The surface covered by this nanobody was a largely helical face of ribosome hibernation promoting factor, from the Bacteroidota/Chlorobiota group. It mixed acidic and basic side chains with tyrosines and a few aliphatic residues.

The target had this sequence: MNVQVTARRFKAHDSLREYAQNEVSKLERYFDNIIGADVILSFEKPRDSVKTAEISLSVYSKKIIAKESSDDFIKSIDLAVAKLERQLNRYKSKKRDKKRSSSKVLV

The starting nanobody had this one: ELQLVESGGGLVQAGGSLTVSCAASYFYFPVRSMGWSRQAPGKERELVAYIDTDGDTNYEDTVKGRFTISRDNAKNTLYLQMNSLKPEDTAMYYCARLGQQGLTVDYWGQGTQVTVSG

Structure prediction before any mutation:
Amino acid sequence: MNVQVTARRFKAHDSLREYAQNEVSKLERYFDNIIGADVILSFEKPRDSVKTAEISLSVYSKKIIAKESSDDFIKSIDLAVAKLERQLNRYKSKKRDKKRSSSKVLV
Amino acid sequence: ELQLVESGGGLVQAGGSLTVSCAASYFYFPVRSMGWSRQAPGKERELVAYIDTDGDTNYEDTVKGRFTISRDNAKNTLYLQMNSLKPEDTAMYYCARLGQQGLTVDYWGQGTQVTVSG
Repeated sequence: MNVQVTARRFKAHDSLREYAQNEVSKLERYFDNIIGADVILSFEKPRDSVKTAEISLSVYSKKIIAKESSDDFIKSIDLAVAKLERQLNRYKSKKRDKKRSSSKVLV
Repeated sequence: ELQLVESGGGLVQAGGSLTVSCAASYFYFPVRSMGWSRQAPGKERELVAYIDTDGDTNYEDTVKGRFTISRDNAKNTLYLQMNSLKPEDTAMYYCARLGQQGLTVDYWGQGTQVTVSG
């Protein structure tokens, strides 16, 4: 999955860019249909404490978006990812299975 | 960087009690389901307890009634209180961050050794 991370009007530290890319890429483990993702990190100059993460997933037939703001980019990214996970789960039936993959007892 | 750091392991006599702790950093702890796994010698790693973001808990049958998982979201800390310990509870205990895919672990700590003698 291709993940693009854009910091609007500031230079994001490499560790923040890597965090965003890694956490968003983990969504592919749930969903084969994610073509790509765009992460936009921003804040408003008069209110530096408002740090926004907007994450847009391109899913084959549509786009799924979560936008979260907090006092910390890591928190905003995590909140947005959690919201996307819930949206993706509703889109797919989770009754089918992988939650209860048991070790098979071999004879 | 993302870290899960376990502590509180040690040697304890059978029938004794022990609490292990996990300090989490560099992620927003309150939105993550968390768990404890263990790996005994010669066995596969197994999830023995987990706690979700609403505080609901679940336990493997062999520890139910003896182990209590809890979390403190203000301190970014996960706990496992282990009572009535048995020699078969001897294992490396790992803090685990869980993903949405049921009980899949997406990050492990380094582990803390619990040894139950007698």

All the structures and binding effects here were computed, and none was checked by experiment. Residues were numbered sequentially along each chain, with no antibody scheme. Each mutant was compared with the working design, meaning the best sequence up to that point.

At the outset, the binder's CDR1 laid Tyr26, Tyr28 and Val31 over a patch running from target Tyr19 and Ile74 to Ala82. In CDR3, Arg97 paired with target Glu23, while Gln100 and Gln101 met target Tyr30.

The first mutant carried valine in place of Ser33, in CDR1, and was predicted to bind more tightly. Neither side chain made lasting contact with the target, so the branched valine may have acted indirectly, by adjusting the loops. As the binder shifted, its Gly99 gained a backbone hydrogen bond to target Tyr30, both glutamines stopped packing against that ring, and Gln101 reached target Asn89. This became the working design.

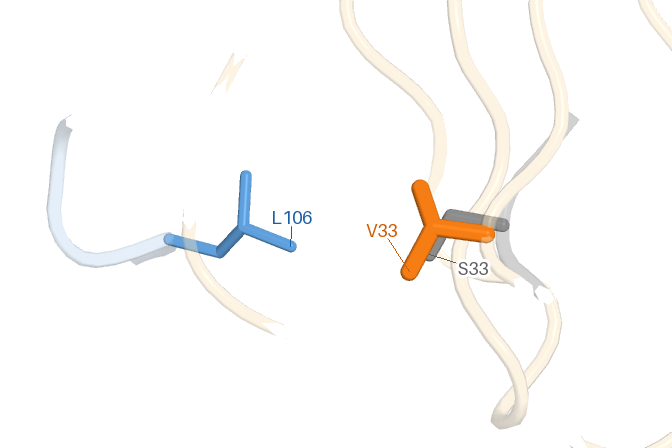
Valine in place of Ser33 is shown with target Leu106, with the old side chain gray, the new one orange and the target blue. Throughout, dashed lines are the polar contacts of just the one model drawn; the text follows the consensus of the predictions, so the two can differ.

Leucine in place of Tyr28 and asparagine in place of Arg32, in CDR1, with leucine in place of Asp106 in CDR3, were predicted to weaken binding greatly. Tyr28 had rested against target Lys75, Asp78 and Leu79, Arg32 had formed a salt bridge with target Glu23, and Asp106 had touched target Lys26 and Arg29. The mutant could not be placed reliably, and no single loss could be blamed.

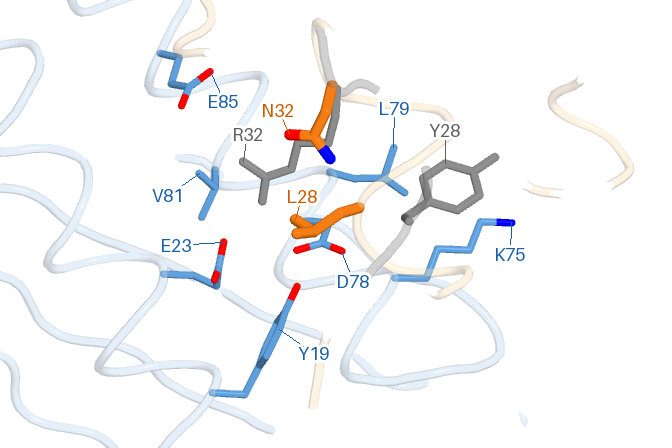
Leucine in place of Tyr28 and asparagine in place of Arg32 are overlaid on the earlier pose, with target Glu23, Lys75, Asp78 and Leu79.

Next came valine in place of Tyr26, isoleucine in place of Asp52 in CDR2, and proline in place of Gly102 in CDR3, and predicted affinity was higher. The smaller Val26 kept target Tyr19 but lost Ile74, while position 52 stayed out of contact. Pro102 newly leaned on target Tyr30 and may also have stiffened its loop. In the shifted pose, the backbone bond to that tyrosine passed from binder Gly99 to Gln100, and CDR3 met the target's C-terminal tail. All three substitutions were carried forward, their separate contributions unknown.

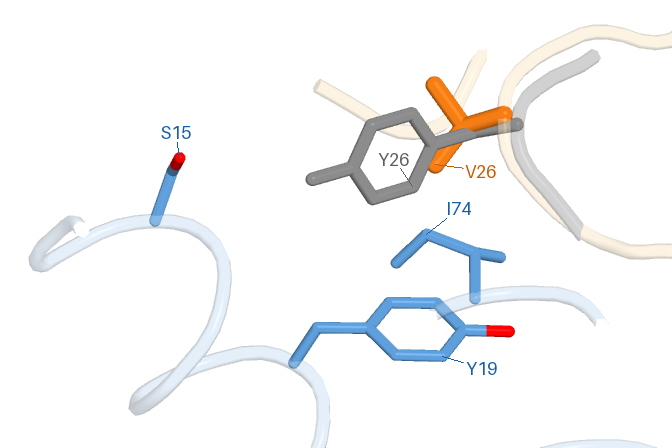
Valine in place of Tyr26 is shown with target Ser15, Tyr19 and Ile74.

A mutant with leucine in place of Val31, tryptophan in place of Tyr50 and lysine in place of Tyr107 was predicted to bind far more weakly. Val31 had touched target Asp78, while Tyr50 in CDR2 and Tyr107 in CDR3 had lain against target Lys104 and Lys26, respectively. Setting a lysine beside a lysine could have been repulsive, but no trustworthy pose emerged to show it.

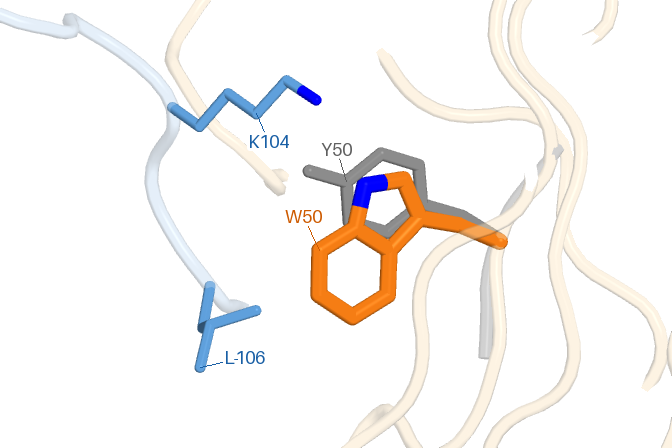
Tryptophan in place of Tyr50 is overlaid on the earlier pose, with target Lys104 and Leu106.

Tyrosine in place of Thr104, in CDR3, was predicted to be strongly deleterious. The ring packed against target Arg29, which threonine had only grazed, but binder Asp106 lost its salt bridge to that arginine, and binder Leu103 and Val105 left the target's tail. The added bulk apparently cost the neighbors more than it gained.

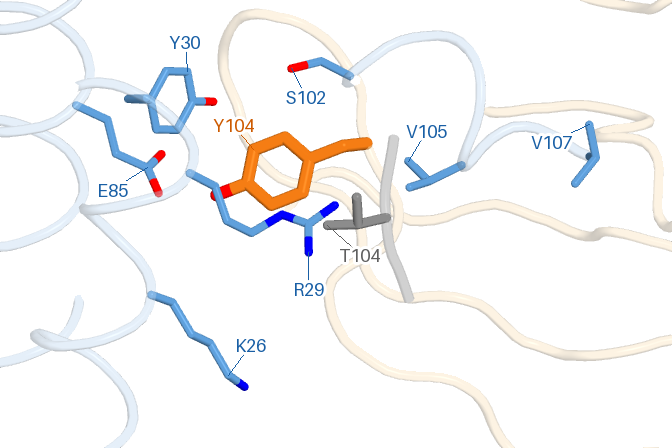
Tyrosine in place of Thr104 is shown with target Arg29, Val105 and Val107.

With asparagine in place of Tyr107, predicted affinity was much lower. The tyrosine had packed against target Lys26, which the short amide scarcely reached. The binder also moved, and its Leu103 lost target Val105. A broad ring can support the long hydrocarbon stem of a lysine, and that support probably mattered here.

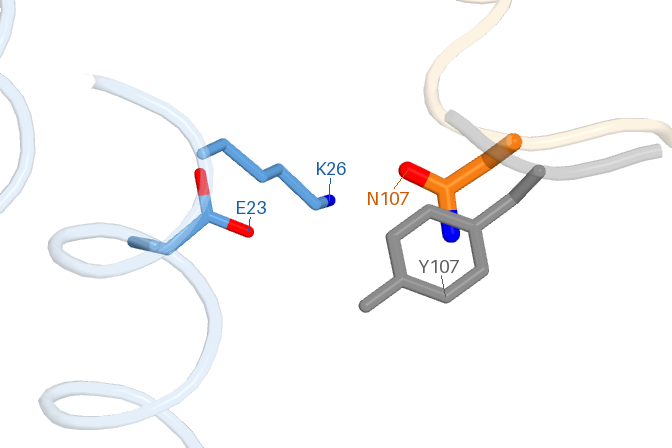
Asparagine in place of Tyr107 is shown with target Glu23 and Lys26.

Isoleucine in place of Gln101, glycine in place of Pro102 and isoleucine in place of Leu103 were together predicted to be neutral. Position 101 traded a hydrogen bond to target Ser103 for packing against target Glu85 and Asn89, and binder Gln100 also reached that glutamate. Positions 102 and 103 fell out of contact, and polar links to target Tyr30 and Arg29 broke. Gains and losses seemed to cancel, and the working design stayed unchanged.

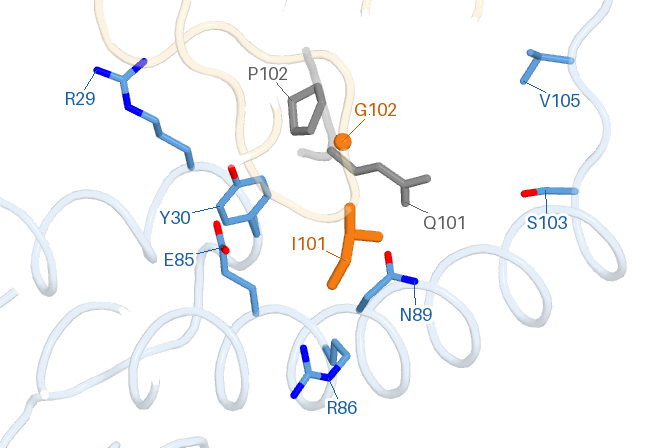
Isoleucine in place of Gln101 and glycine in place of Pro102 are shown with target Tyr30, Glu85, Asn89 and Ser103.

Combining glutamate in place of Val26, leucine in place of Tyr28 and asparagine in place of Gln101 was predicted to be very damaging. These put a charge where valine had met target Tyr19, removed the ring beside target Leu79, and shortened the partner of target Ser103. Any of them might have contributed, since the model found no dependable arrangement.

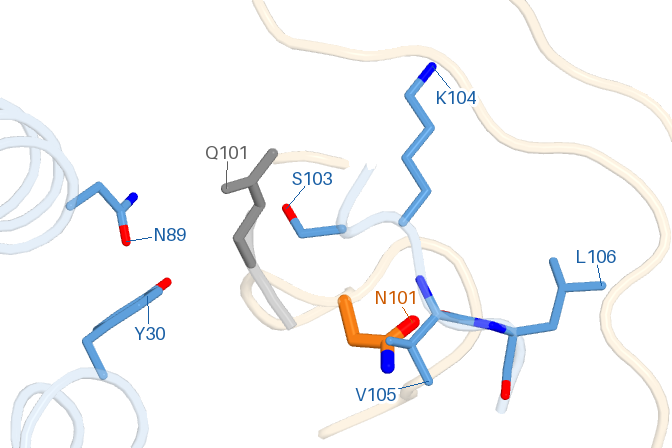
Asparagine in place of Gln101 is overlaid on the earlier pose, with target Tyr30, Asn89 and Ser103.

Threonine in place of Tyr28, glycine in place of Pro102 and leucine in place of Asp106 were predicted to weaken binding sharply. The pose was uncertain, but threonine would be expected to cover less of the helix around target Asp78 than tyrosine had. Glycine had no side chain to offer target Tyr30, and leucine could not form a salt bridge with target Arg29.

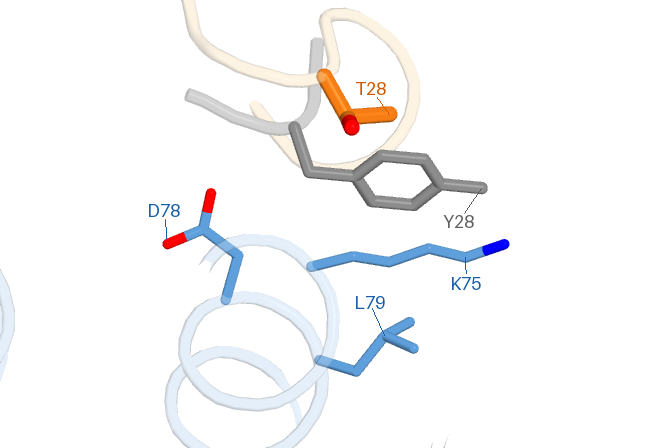
Threonine in place of Tyr28 is overlaid on the earlier pose, with target Lys75, Asp78 and Leu79.

For leucine in place of Phe27, lysine in place of Arg32 and aspartate in place of Gly99, predicted affinity was far lower. Arg32 had bridged target Glu23 and Asp78, and lysine preserved its charge. Phe27 in CDR1 and Gly99 in CDR3 had only brushed the target, though they may have shaped their loops. With no reliable pose, the contacts left this result unexplained.

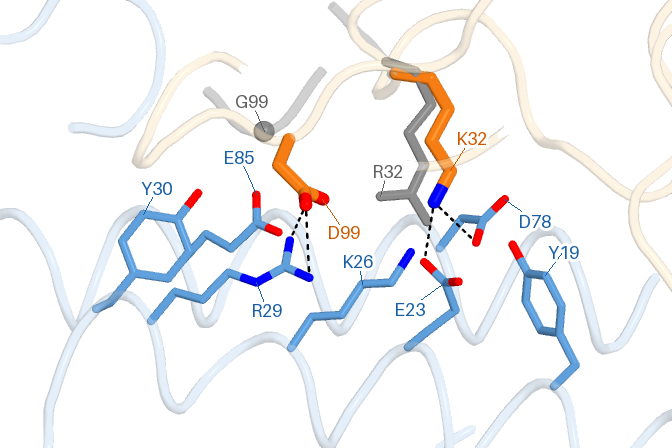
Lysine in place of Arg32 and aspartate in place of Gly99 are shown with target Glu23, Arg29, Tyr30 and Asp78.

Leucine in place of Val31, now on its own, was predicted to be highly deleterious. Valine had sat against target Asp78, and this modest enlargement was enough to leave the binder without a credible placement. That suggested a tight fit, and it could have accounted for the earlier result with the same substitution.

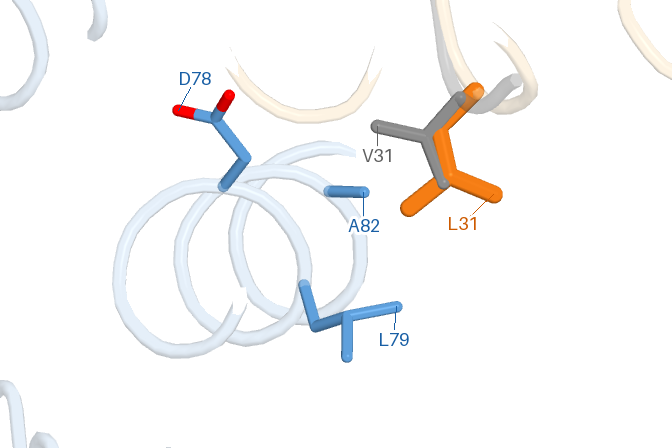
Leucine in place of Val31 is overlaid on the earlier pose, with target Asp78, Leu79 and Ala82.

The mutant bearing glycine in place of Val26, isoleucine in place of Gln101 and proline in place of Asp106 was predicted to bind much more weakly. It gave up the side chains that had packed against target Tyr19, hydrogen-bonded to target Ser103 and paired with target Arg29. Proline may also have strained CDR3, although the modeled complex was too uncertain to tell.

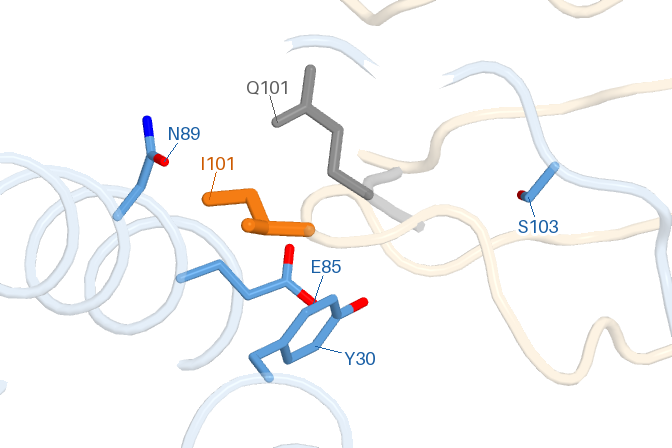
Isoleucine in place of Gln101 is shown with target Tyr30, Glu85, Asn89 and Ser103.

Tyrosine in place of Arg32, aspartate in place of Gly99 and serine in place of Leu103 were predicted to be severely damaging. Tyr32 still reached target Glu23 and Asp78, but through hydrogen bonds instead of salt bridges. Asp99 gained a salt bridge to target Arg29, while the shifted CDR3 lost packing against target Tyr30 and the tail. The new charge pair apparently could not repay those losses.

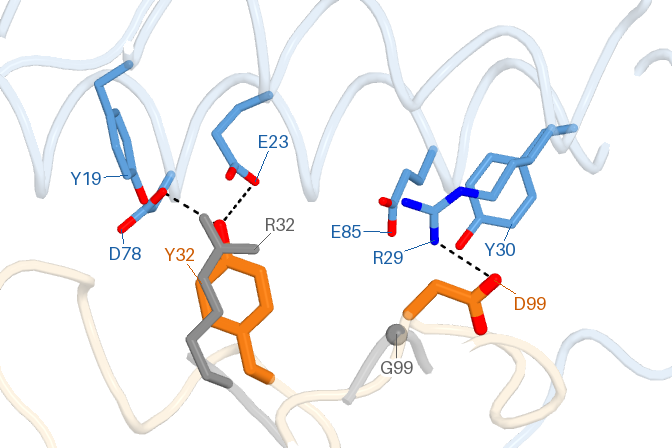
Tyrosine in place of Arg32 and aspartate in place of Gly99 are shown with target Glu23, Arg29 and Asp78.

Tyrosine in place of Val26, lysine in place of Arg32 and arginine in place of Leu103 were predicted to strengthen binding. Tyr26 again spanned target Tyr19 and Ile74. Lys32 kept the salt bridges to target Glu23 and Asp78 and also packed against the latter. Arg103 found no stable partner, and as the pose shifted, CDR3 gave up packing on the tail. Binder Gln100 replaced Pro102 against target Tyr30 and also touched target Glu85. The whole set entered the working design, with no substitution credited alone.

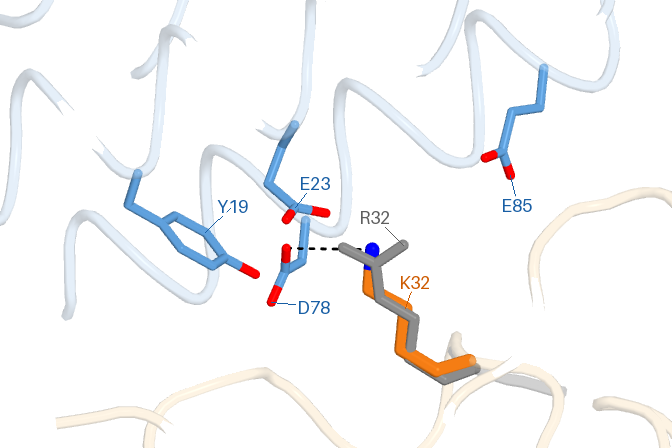
Lysine in place of Arg32 is shown with target Glu23 and Asp78.

With tyrosine in place of Lys32, tyrosine in place of Thr104 and methionine in place of Asp106, predicted affinity was much lower. Tyr32 hydrogen-bonded to target Asp78 but lost Glu23, and Tyr104 merely skimmed target Tyr30. Met106 packed against target Lys26 and Tyr30 but held Arg29 only through a backbone hydrogen bond. Binder Tyr26 also slipped off its patch. Neutral side chains seemed poor replacements for the charge pairs.

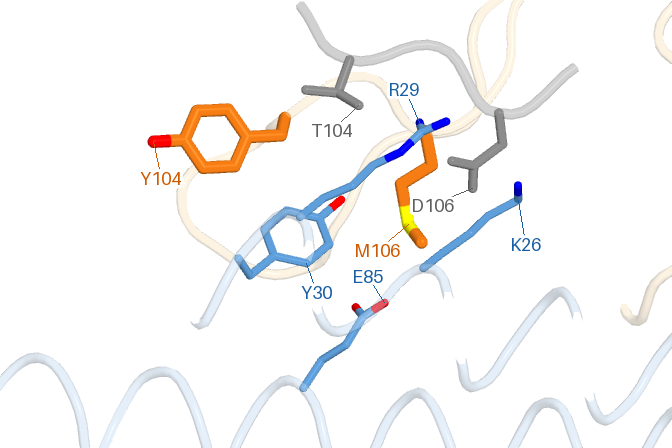
Methionine in place of Asp106 and tyrosine in place of Thr104 are shown with target Lys26, Arg29 and Tyr30.

Another mutant had tyrosine in place of Phe27, tyrosine in place of Asp106 and tryptophan in place of Tyr107, and was predicted to bind far more weakly. Asp106 had sat close to the like charge of target Glu23, but had also paired with target Arg29, and Tyr107 had hydrogen-bonded to that glutamate. Larger rings may have disrupted this polar cluster, though no convincing pose was available to check.

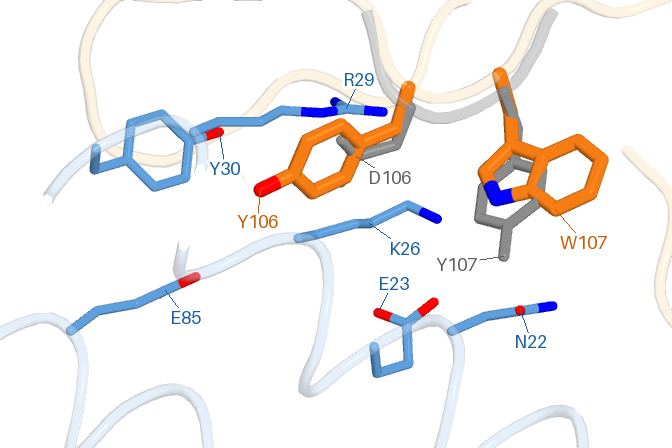
Tyrosine in place of Asp106 and tryptophan in place of Tyr107 are overlaid on the earlier pose, with target Glu23, Lys26 and Arg29.

Leucine in place of Gln100 was predicted to be tolerated, with little change either way. Despite a shift in pose, it kept the backbone hydrogen bond to target Tyr30 and the packing against Tyr30 and Glu85, and exchanged a hydrogen bond to target Asn89 for packing. The amide therefore seemed dispensable, but the working design retained glutamine.

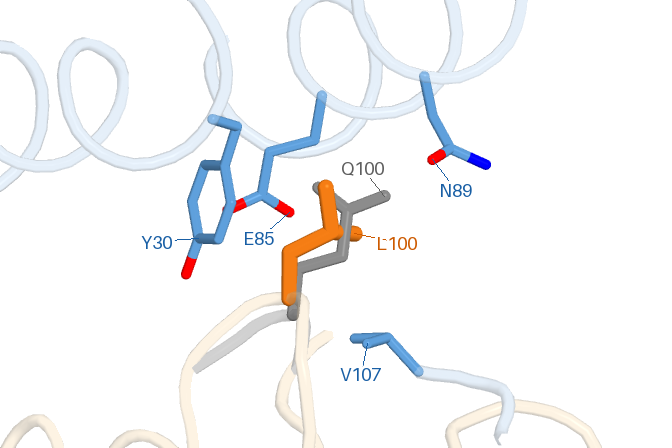
Leucine in place of Gln100 is shown with target Tyr30, Glu85 and Asn89.

Glycine in place of Tyr26, arginine in place of Lys32 and leucine in place of Gln100 were predicted to weaken binding greatly. Gly26 hardly reached target Tyr19 and Ile74, Arg32 kept the salt bridges, and Leu100 held target Glu85 but lost Tyr30. Because the arginine and the leucine had each been accommodated before, the missing ring was the likeliest cause, although it was not tested alone.

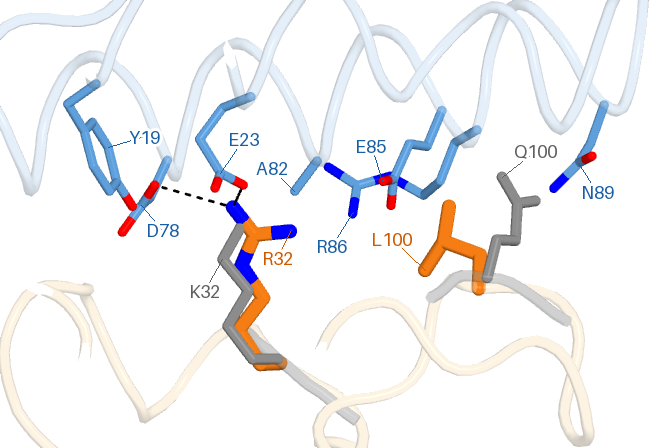
Leucine in place of Gln100 and arginine in place of Lys32 are shown with target Glu23, Asp78 and Glu85.

The best design overall was thus the mutant that brought together Tyr26, Lys32 and Arg103. It differed from the start by Lys32, Val33, Ile52, Pro102 and Arg103, and was predicted to bind far more tightly, with a confidently modeled interface.

Its sequence was: ELQLVESGGGLVQAGGSLTVSCAASYFYFPVKVMGWSRQAPGKERELVAYIITDGDTNYEDTVKGRFTISRDNAKNTLYLQMNSLKPEDTAMYYCARLGQQPRTVDYWGQGTQVTVSG

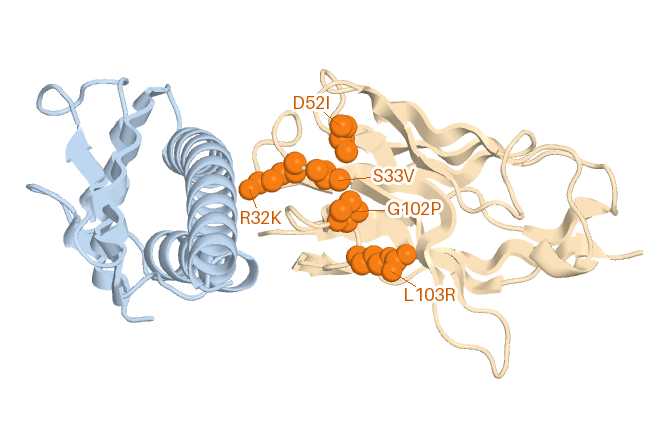
The final complex is shown with the target pale blue, the binder pale orange and the side chains that differ from the start as orange spheres.

Taken together, the predictions favored a binder that packed closely against the helices and matched their charges. In CDR1, that meant tyrosine at 28 over target Lys75, Asp78 and Leu79, tyrosine or valine at 26 against target Tyr19, a compact valine at 31, and lysine or arginine at 32 between target Glu23 and Asp78. Valine at 33 helped without a direct contact. In CDR3, the favored design paired Arg97 with target Glu23 and Asp106 with target Arg29, set Tyr107 against target Lys26, and accepted glutamine or leucine at 100 beside target Tyr30 and Glu85.

The clearest things to avoid, each tested alone, were leucine at binder position 31, tyrosine at 104 and asparagine at 107. On the less direct evidence of combined substitutions, the predictions also disfavored glycine or glutamate at 26, losing the ring at 28, aspartate at 99, and removing the charge at 32 or 106.